# A helical minibinder against a Nitrospirota nucleotidyltransferase domain

The starting design was a 90-residue helical minibinder set against a largely helical face of its target, a polymerase beta nucleotidyltransferase domain-containing protein from Nitrospirota (possibly just one domain of it).

Target: MITIKDDVIAKLKSFLLGYDNAIFAFLFGSYAEGSVTRDSDLDIAIFFNSRPDIYMRNELRGELEKMLGKTADLVALNDASPVIRMQVLRKGILLVNKYPMVYNEFFVNTIKEYYDLKQNRKQIEENIFKGRIYA

Starting design: MNDDDFFKIQFAQLGPKAMAKLLYYLMKLMKKFKKKGKEDDEDFKEVKEILKIMRKAVKKKLDSGDLSEEDEELLEEILEELDKILEEFD

This is the structural model for those sequences.
């Protein structure tokens, strides 16, 4: 039996397979995690071959919204923060992966950058704490 | 599906050389936590769970039987290192 979530995923996969500028893509957020209501927004993360400008992104979002009958938010993984990228990797549903070597680099770099960020933040916080005593 | 199921699917797409690079980074990070006595840190626990997920993905790839000889050897080495690091911090 096909659920509403499975129908959305099938439509997205089909569309993105035919969308040449998508290298890989995920469905993420509440829809992917199963916290869905009929009014839930769709969060779609795409790694593009060529970064779209704001007009191209708005056009793509509109096409997706028409096809799915739901509001969609697009995240360009090319420019996303390590926190957002890590969220997508851990909790997202992989829709397409057309270029495994690019995906490989994204995966490794995301995890490295995510934990580098967390370690650097902790070091700064520790130094500030020590500095409070001297200030 | 839970977080483990999705992350396992993501790891299933990851190539063996990329896995080796990631393992090396995560092992260094785990040893850094141990050296600082921070084995109860939330990030340490997260990295440990990532390593467990990677181990499951590596085992699944090896069981598939659809691997070049070079990839199989590399994944077997990765599995040995994963078993070692996870046993050390178990």
């Amino acid at each position: 039996m096909i659920t509403i979530k499975d129908d959305v995923i099938a439509k997205l996969k089909s569309f993105l397979l035919g969308y040449d500028n998508a290298i890989f893509a995920f469905l993420f957020g509440s829809y992917a995690e199963g916290s869905v209501t009929r009014d839930s927004d769709l969060d779609i993360a795409i790694f593009f071959n060529s970064r779209p400008d704001i007009y191209m992104r708005n056009e793509l979002r509109g096409e997706l919204e028409k096809m799915l009958g739901k509001t969609a938010d697009l995240v360009a993984l090319n420019d996303a923060s390590p926190v957002i990228r890590m969220q997508v990797l851990r909790k997202g549903i992989l829709l397409v992966n057309k270029y495994p070597m690019v995906y490989n680099e994204f995966f490794v770099n995301t995890i490295k950058e995510y934990y580098d960020l967390k370690q650097n933040r902790k070091q700064i916080e520790e130094n500030i704490f020590k500095g409070r005593i001297y200030a | 599906m839970n977080d483990d199921d999705f992350f396992k699917i993501q790891f299933a797409q990851l190539g063996p050389k990329a896995m080796a690079k990631l393992l090396y980074y995560l092992m260094k990070l785990m040893k850094k936590f141990k050296k600082k006595g921070k084995e109860d840190d939330e990030d340490f626990k997260e990295v440990k769970e990532i390593l467990k997920i990677m181990r499951k993905a590596v085992k699944k790839k090896l069981d598939s039987g659809d691997l070049s000889e070079e990839d199989e050897e590399l994944l077997e080495e990765i599995l040995e290192e994963l078993d070692k690091i996870l046993e050390e911090f178990d």

The binder's helix 1 lay against the target's Leu89 to Leu94, Tyr103 and Phe107. A loop and helix 2 continued along the target from Asn104 to Gln119, while helix 3 met the target's Tyr115 and offered acidic groups to its Lys118 and Lys122.

Nothing was measured in a laboratory: all structures were predicted, and each effect was judged by computation. Every trial mutated the best design so far, and mutations were carried forward only where stated.

## Around the target's Tyr115

In trial 1, Leu29→His in helix 2 was predicted to diminish binding. Leucine had touched the target's Tyr115 and Gln119, whereas histidine kept only Tyr115, and the binder's Phe33 also left Gln119. A rigid, polar ring may have fitted poorly, though the lost contacts alone did not establish a cause.

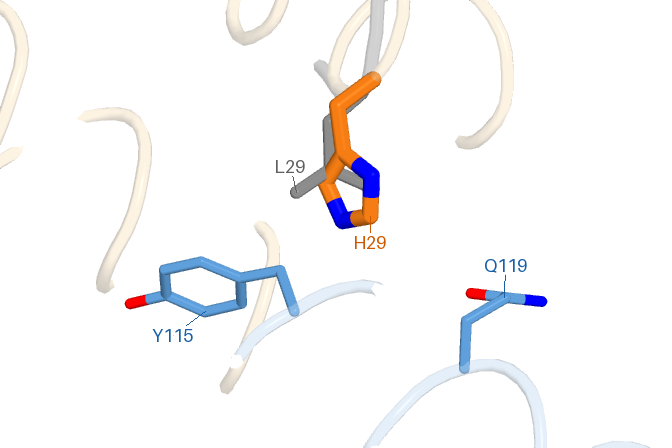
Leu29→His beside the target's Tyr115 and Gln119, with the old side chain gray, the new one orange and target residues blue. Here and below, any dashes link polar atoms that lie close in one sampled model; the description keeps to bonds found in a majority of the models.

Trial 2, Glu46→Thr in helix 3, left the modelled interaction about the same. Threonine preserved the hydrogen bond to the target's Tyr115 but gave up the salt bridge to Lys118, suggesting that this ion pair contributed little.

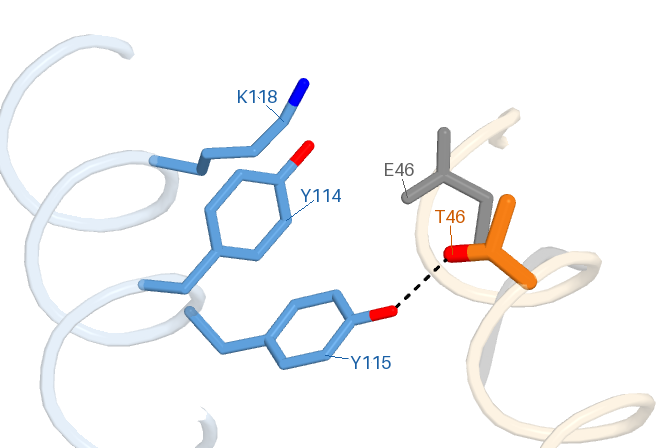
Glu46→Thr with the target's Tyr114, Tyr115 and Lys118.

## Helix 1 and the target's Leu89 to Asn97

With Gln10→Asn, in trial 3, the design was predicted to bind more tightly. Glutamine had hydrogen-bonded to the backbone of the target's Leu89 and Gly92, while the shorter asparagine only grazed Leu89, Tyr103 and Phe107. The binder's Ile9 gained contact with the target's Phe107, but its Phe6 and Phe7 lost contacts, so the gain had no clear explanation. Asn10 was carried forward.

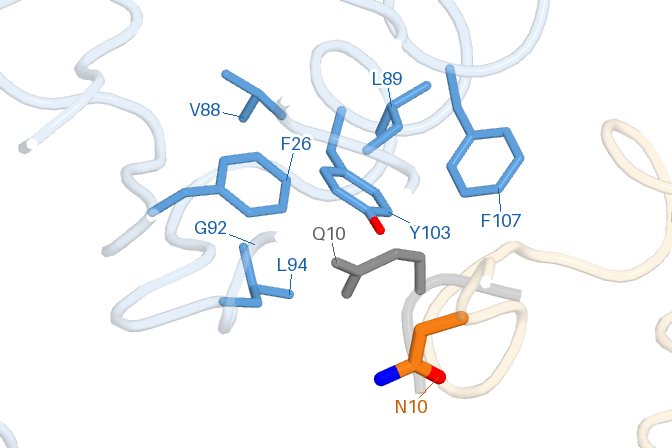
Gln10→Asn among the target's Leu89, Gly92, Tyr103 and Phe107.

Gln13→Ala made no appreciable difference to predicted binding in trial 4. Glutamine had rested on the target's Leu94 and hydrogen-bonded to Asn97; alanine touched Tyr103 instead. The long polar side chain appeared dispensable.

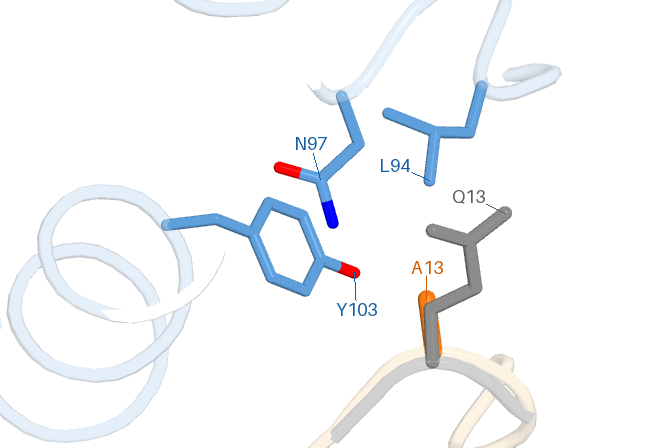
Gln13→Ala near the target's Leu94, Asn97 and Tyr103.

## Helix 2 and the loop before it

Trial 5 combined Gln13→Ala + Tyr25→Phe + Glu80→Lys, and the modelled interaction held steady. Alanine behaved as before, and position 80 in helix 4 had no lasting target contact. Phe25 stayed against the target's Lys112 and Tyr115 but lost the hydrogen bonds to Asp116 and the Lys112 backbone, implying that the hydroxyl was optional.

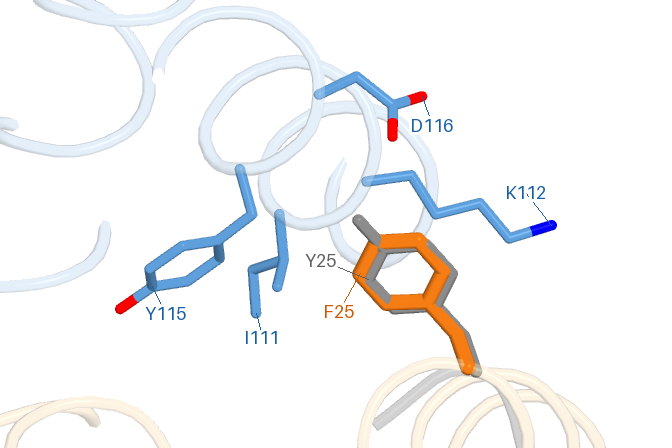
Tyr25→Phe against the target's Lys112, Tyr115 and Asp116.

In trial 6, Ala18→Leu made the modelled interaction much weaker. Alanine had touched only the target's Asn104, and leucine also reached Glu105 and Val108. However, the binder's Gly15 lost its backbone hydrogen bond to Asn104, and its Gln13 left the target's Leu94 and Asn97. Leucine may have unsettled the neighboring loop, outweighing new contacts made by the binder's Phe7.

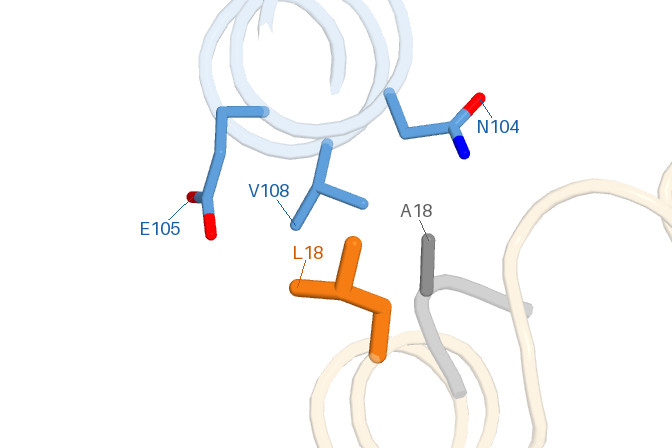
Ala18→Leu beside the target's Asn104, Glu105 and Val108.

Phe11→Met + Tyr25→Phe + Leu29→Arg, in trial 7, was predicted to bind about as well as the best design so far. Methionine took over the contact with the target's Phe107, and Phe25 again lost its hydrogen bonds while reaching Ile111. Arginine kept the contact with the target's Tyr115 and hydrogen-bonded to Gln119. Gains and losses may have cancelled.

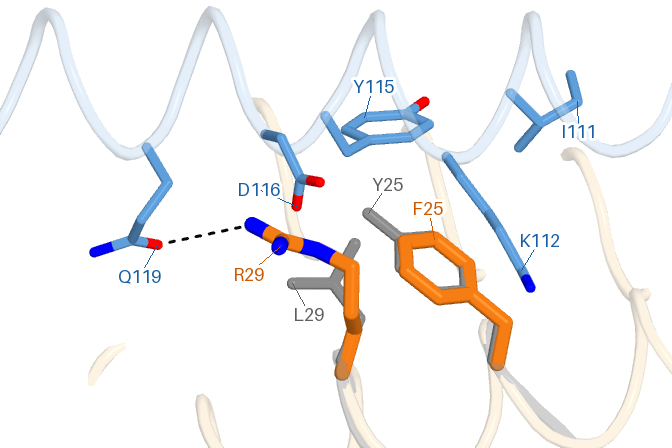
Tyr25→Phe + Leu29→Arg with the target's Ile111, Lys112, Tyr115, Asp116 and Gln119.

Trial 8, Leu22→Phe, was predicted to diminish binding sharply. Leucine had nestled against the target's Phe107 and Ile111. The ring added Val108, but the binder shifted, its Gln13 leaving the target's Leu94 and Asn97 and its Leu14 leaving Asn104. The site probably lacked room for an aromatic group.

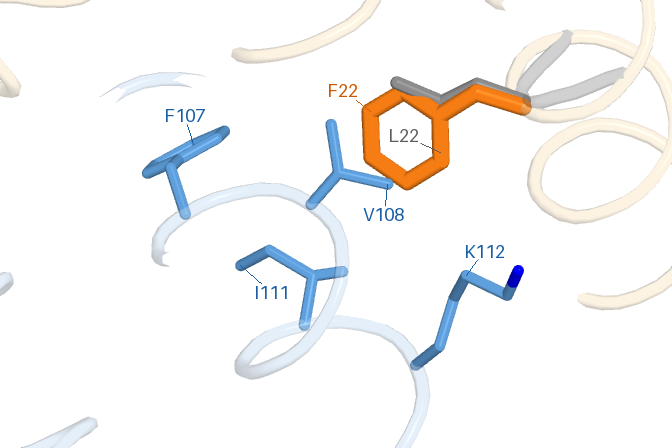
Leu22→Phe near the target's Phe107, Val108 and Ile111, with the old binder laid onto the new pose.

The modelled interaction became far weaker with Leu14→Gly in trial 9. This loop leucine had covered the target's Asn104 and Phe107, whereas glycine scarcely reached Asn104. Removing the side chain likely uncovered hydrophobic surface and loosened the loop.

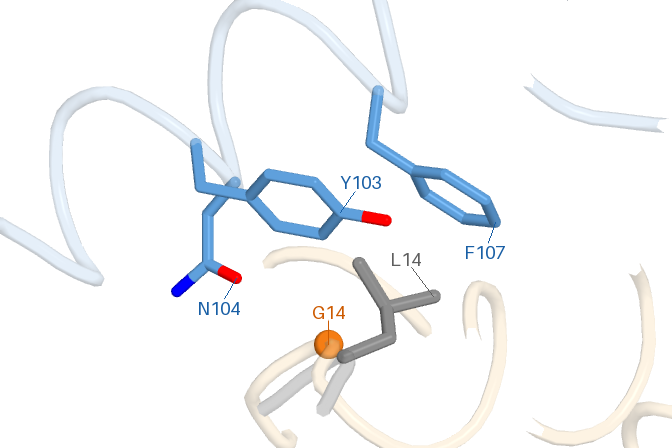
Leu14→Gly facing the target's Tyr103, Asn104 and Phe107.

## The target's Lys91 and its long helix

Trial 10, Phe6→Lys + Ile9→Ala + Phe11→Met, was predicted to boost binding. Phe6 had lacked a stable contact in the best design so far; lysine lay along the target's Lys91 and Ile93 and hydrogen-bonded to the backbone of its Ala32 and Lys91. Ala9 gave up the target's Phe107, Met11 retained it, and the binder's Phe7 regained Leu89 and Phe107. Lysine's amino group suits backbone carbonyls, but no mutation could be credited alone. All three were carried forward.

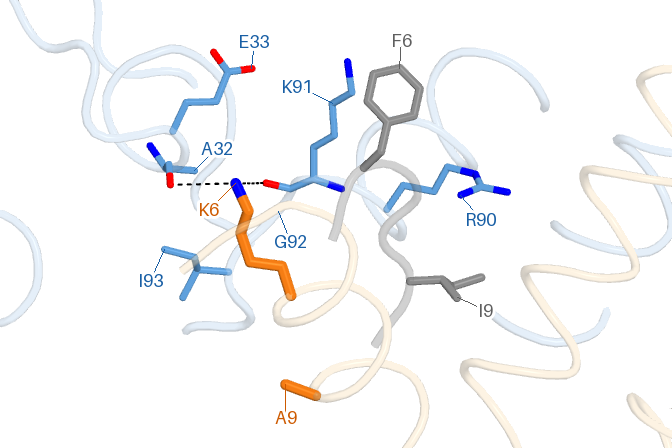
Phe6→Lys + Ile9→Ala near the target's Ala32, Lys91 and Ile93, with the old binder laid onto the new pose.

In trial 11, Leu22→Ala had little effect on predicted binding. Alanine lost the target's Phe107 and Ile111 and merely brushed Val108. Neighbors may have compensated, since the binder's Leu14, Lys21 and Tyr25 picked up the target's Tyr103, Val108 and Ile111, respectively.

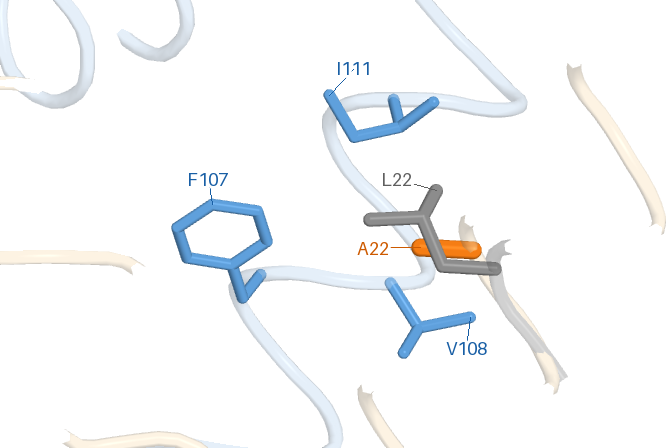
Leu22→Ala with the target's Phe107, Val108 and Ile111.

Leu29→Ser left the modelled interaction essentially unchanged in trial 12. Serine held neither the target's Tyr115 nor its Gln119, and the binder's Tyr25 also slipped off Tyr115. Histidine's earlier penalty was therefore unlikely to reflect lost contact alone, although the background had since changed.

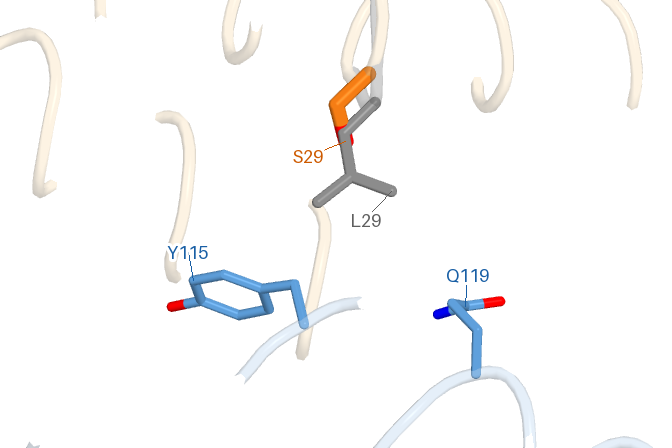
Leu29→Ser opposite the target's Tyr115 and Gln119.

## The margins of the interface

Trial 13 introduced Gly15→Phe + Asp43→Glu + Glu46→Gln, with no clear change in predicted binding. Phe15 kept the backbone hydrogen bond to the target's Asn104 and spread over Pro100 and Met101. Both helix 3 positions lost their salt bridges to the target's Lys118, but Glu43 still paired with Lys122 and gained a hydrogen bond to Gln119, while Gln46 kept the one to Tyr115.

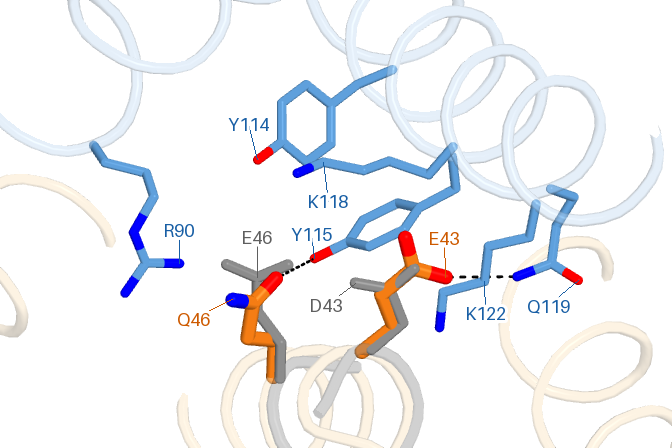
Asp43→Glu + Glu46→Gln with the target's Tyr115, Lys118, Gln119 and Lys122.

With Lys6→Pro + Tyr25→Phe + Asp63→Lys, trial 14 gave a modelled interaction of similar strength. Proline touched the target's Lys91 without lysine's hydrogen bonds, while the binder's Phe7 gained a backbone hydrogen bond to the target's Arg90. Phe25 again shed its polar contacts, and position 63 remained outside the interface. Lysine thus seemed replaceable, at least in this combination.

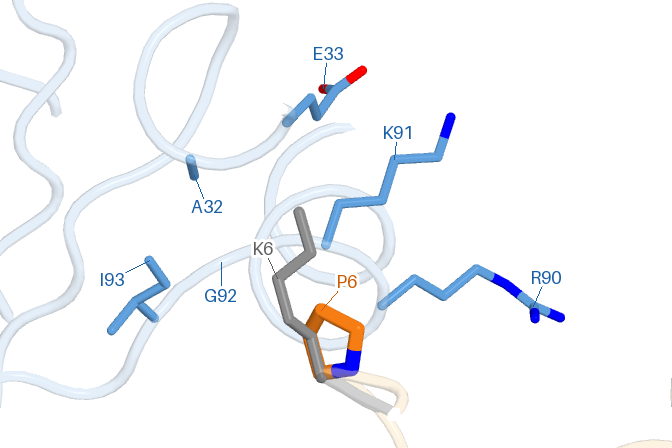
Lys6→Pro near the target's Ala32, Arg90, Lys91 and Ile93.

Ala18→Trp, in trial 15, scarcely altered predicted binding. Tryptophan extended alanine's contact with the target's Asn104 to Met101, Glu105 and Val108, and the loop kept its contacts. Size alone therefore could not explain the leucine result; side-chain shape or the altered helix 1 may have mattered.

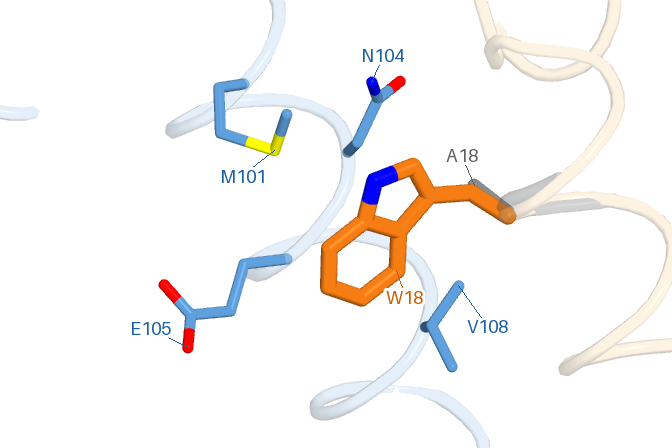
Ala18→Trp against the target's Met101, Asn104, Glu105 and Val108.

In trial 16, Gly15→Arg was neutral for the modelled interaction. Arginine leaned on the target's Asn104 and preserved the existing hydrogen bond, which came from the binder's backbone and needed no particular side chain.

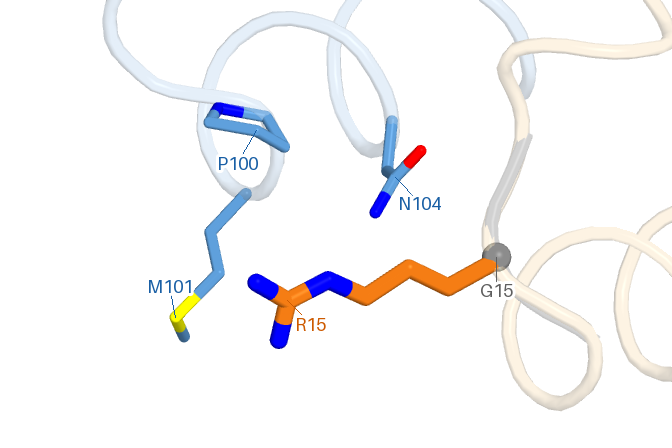
Gly15→Arg near the target's Pro100, Met101 and Asn104.

Predicted binding stayed level with Lys38→Asn in trial 17. This loop position lost its salt bridge to the target's Glu126 and formed nothing in its place. Ion pairs at an interface's edge often add little, because water competes for both charges.

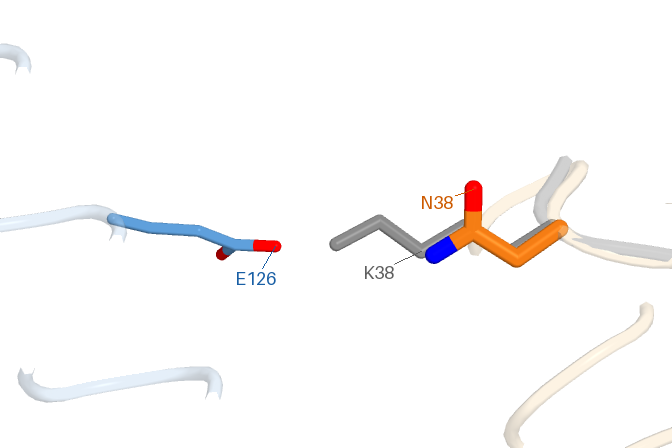
Lys38→Asn opposite the target's Glu126.

Trial 18, Gln13→Trp, was predicted to bind about as tightly as the best design so far. Tryptophan kept glutamine's contacts with the target's Leu94 and Tyr103 and added Asn97. Together with the alanine result, this suggested a permissive position.

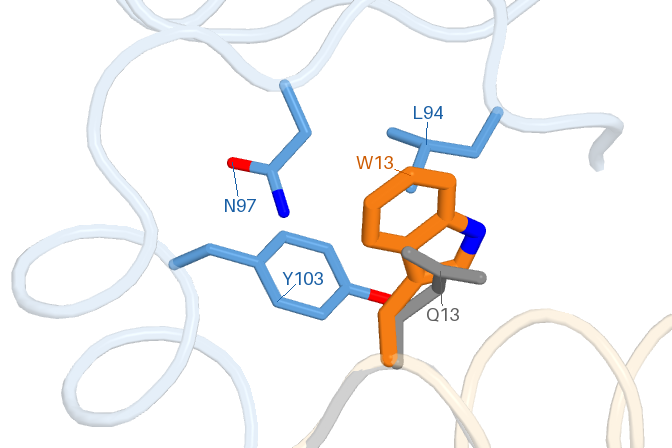
Gln13→Trp with the target's Leu94, Asn97 and Tyr103.

## What this target wants from a binder

The best design overall came from trial 10 and carried Phe6→Lys + Ile9→Ala + Gln10→Asn + Phe11→Met. It was predicted to bind more tightly than the starting design, with a confidently modelled interface. In this structure, the binder's Asn10 made the hydrogen bonds to the target's Leu89 and Gly92 backbone that glutamine had originally formed.

Final design: MNDDDKFKANMAQLGPKAMAKLLYYLMKLMKKFKKKGKEDDEDFKEVKEILKIMRKAVKKKLDSGDLSEEDEELLEEILEELDKILEEFD

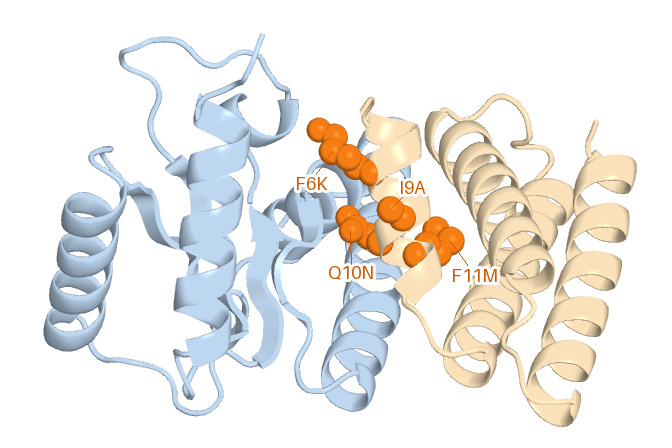
The final complex, with the target pale blue, the binder pale orange and side chains that differ from the start as orange spheres.

The predictions favored hydrophobic cover for the target's Phe107, supplied by the binder's Phe7, Met11, Leu22 and especially Leu14, beside a loop whose backbone hydrogen-bonded to the target's Asn104. In helix 1 they preferred the shorter amide at position 10, and Lys6, Ala9 and Met11 as a set. Binder position 22 accepted leucine or alanine, and position 25 either aromatic residue tried. The binder's Val47 and Ile50 flanked the target's Tyr115 but, like Phe7, were never varied.

The predictions disfavored glycine at binder position 14, phenylalanine at 22, leucine at 18 and histidine at 29. Extra bulk at 13 or 15 brought no computed gain, and the salt bridges from 38 and 46 appeared individually expendable. Preserving the fit around the target's Asn104 and Phe107 seemed to matter more than enlarging the contact surface.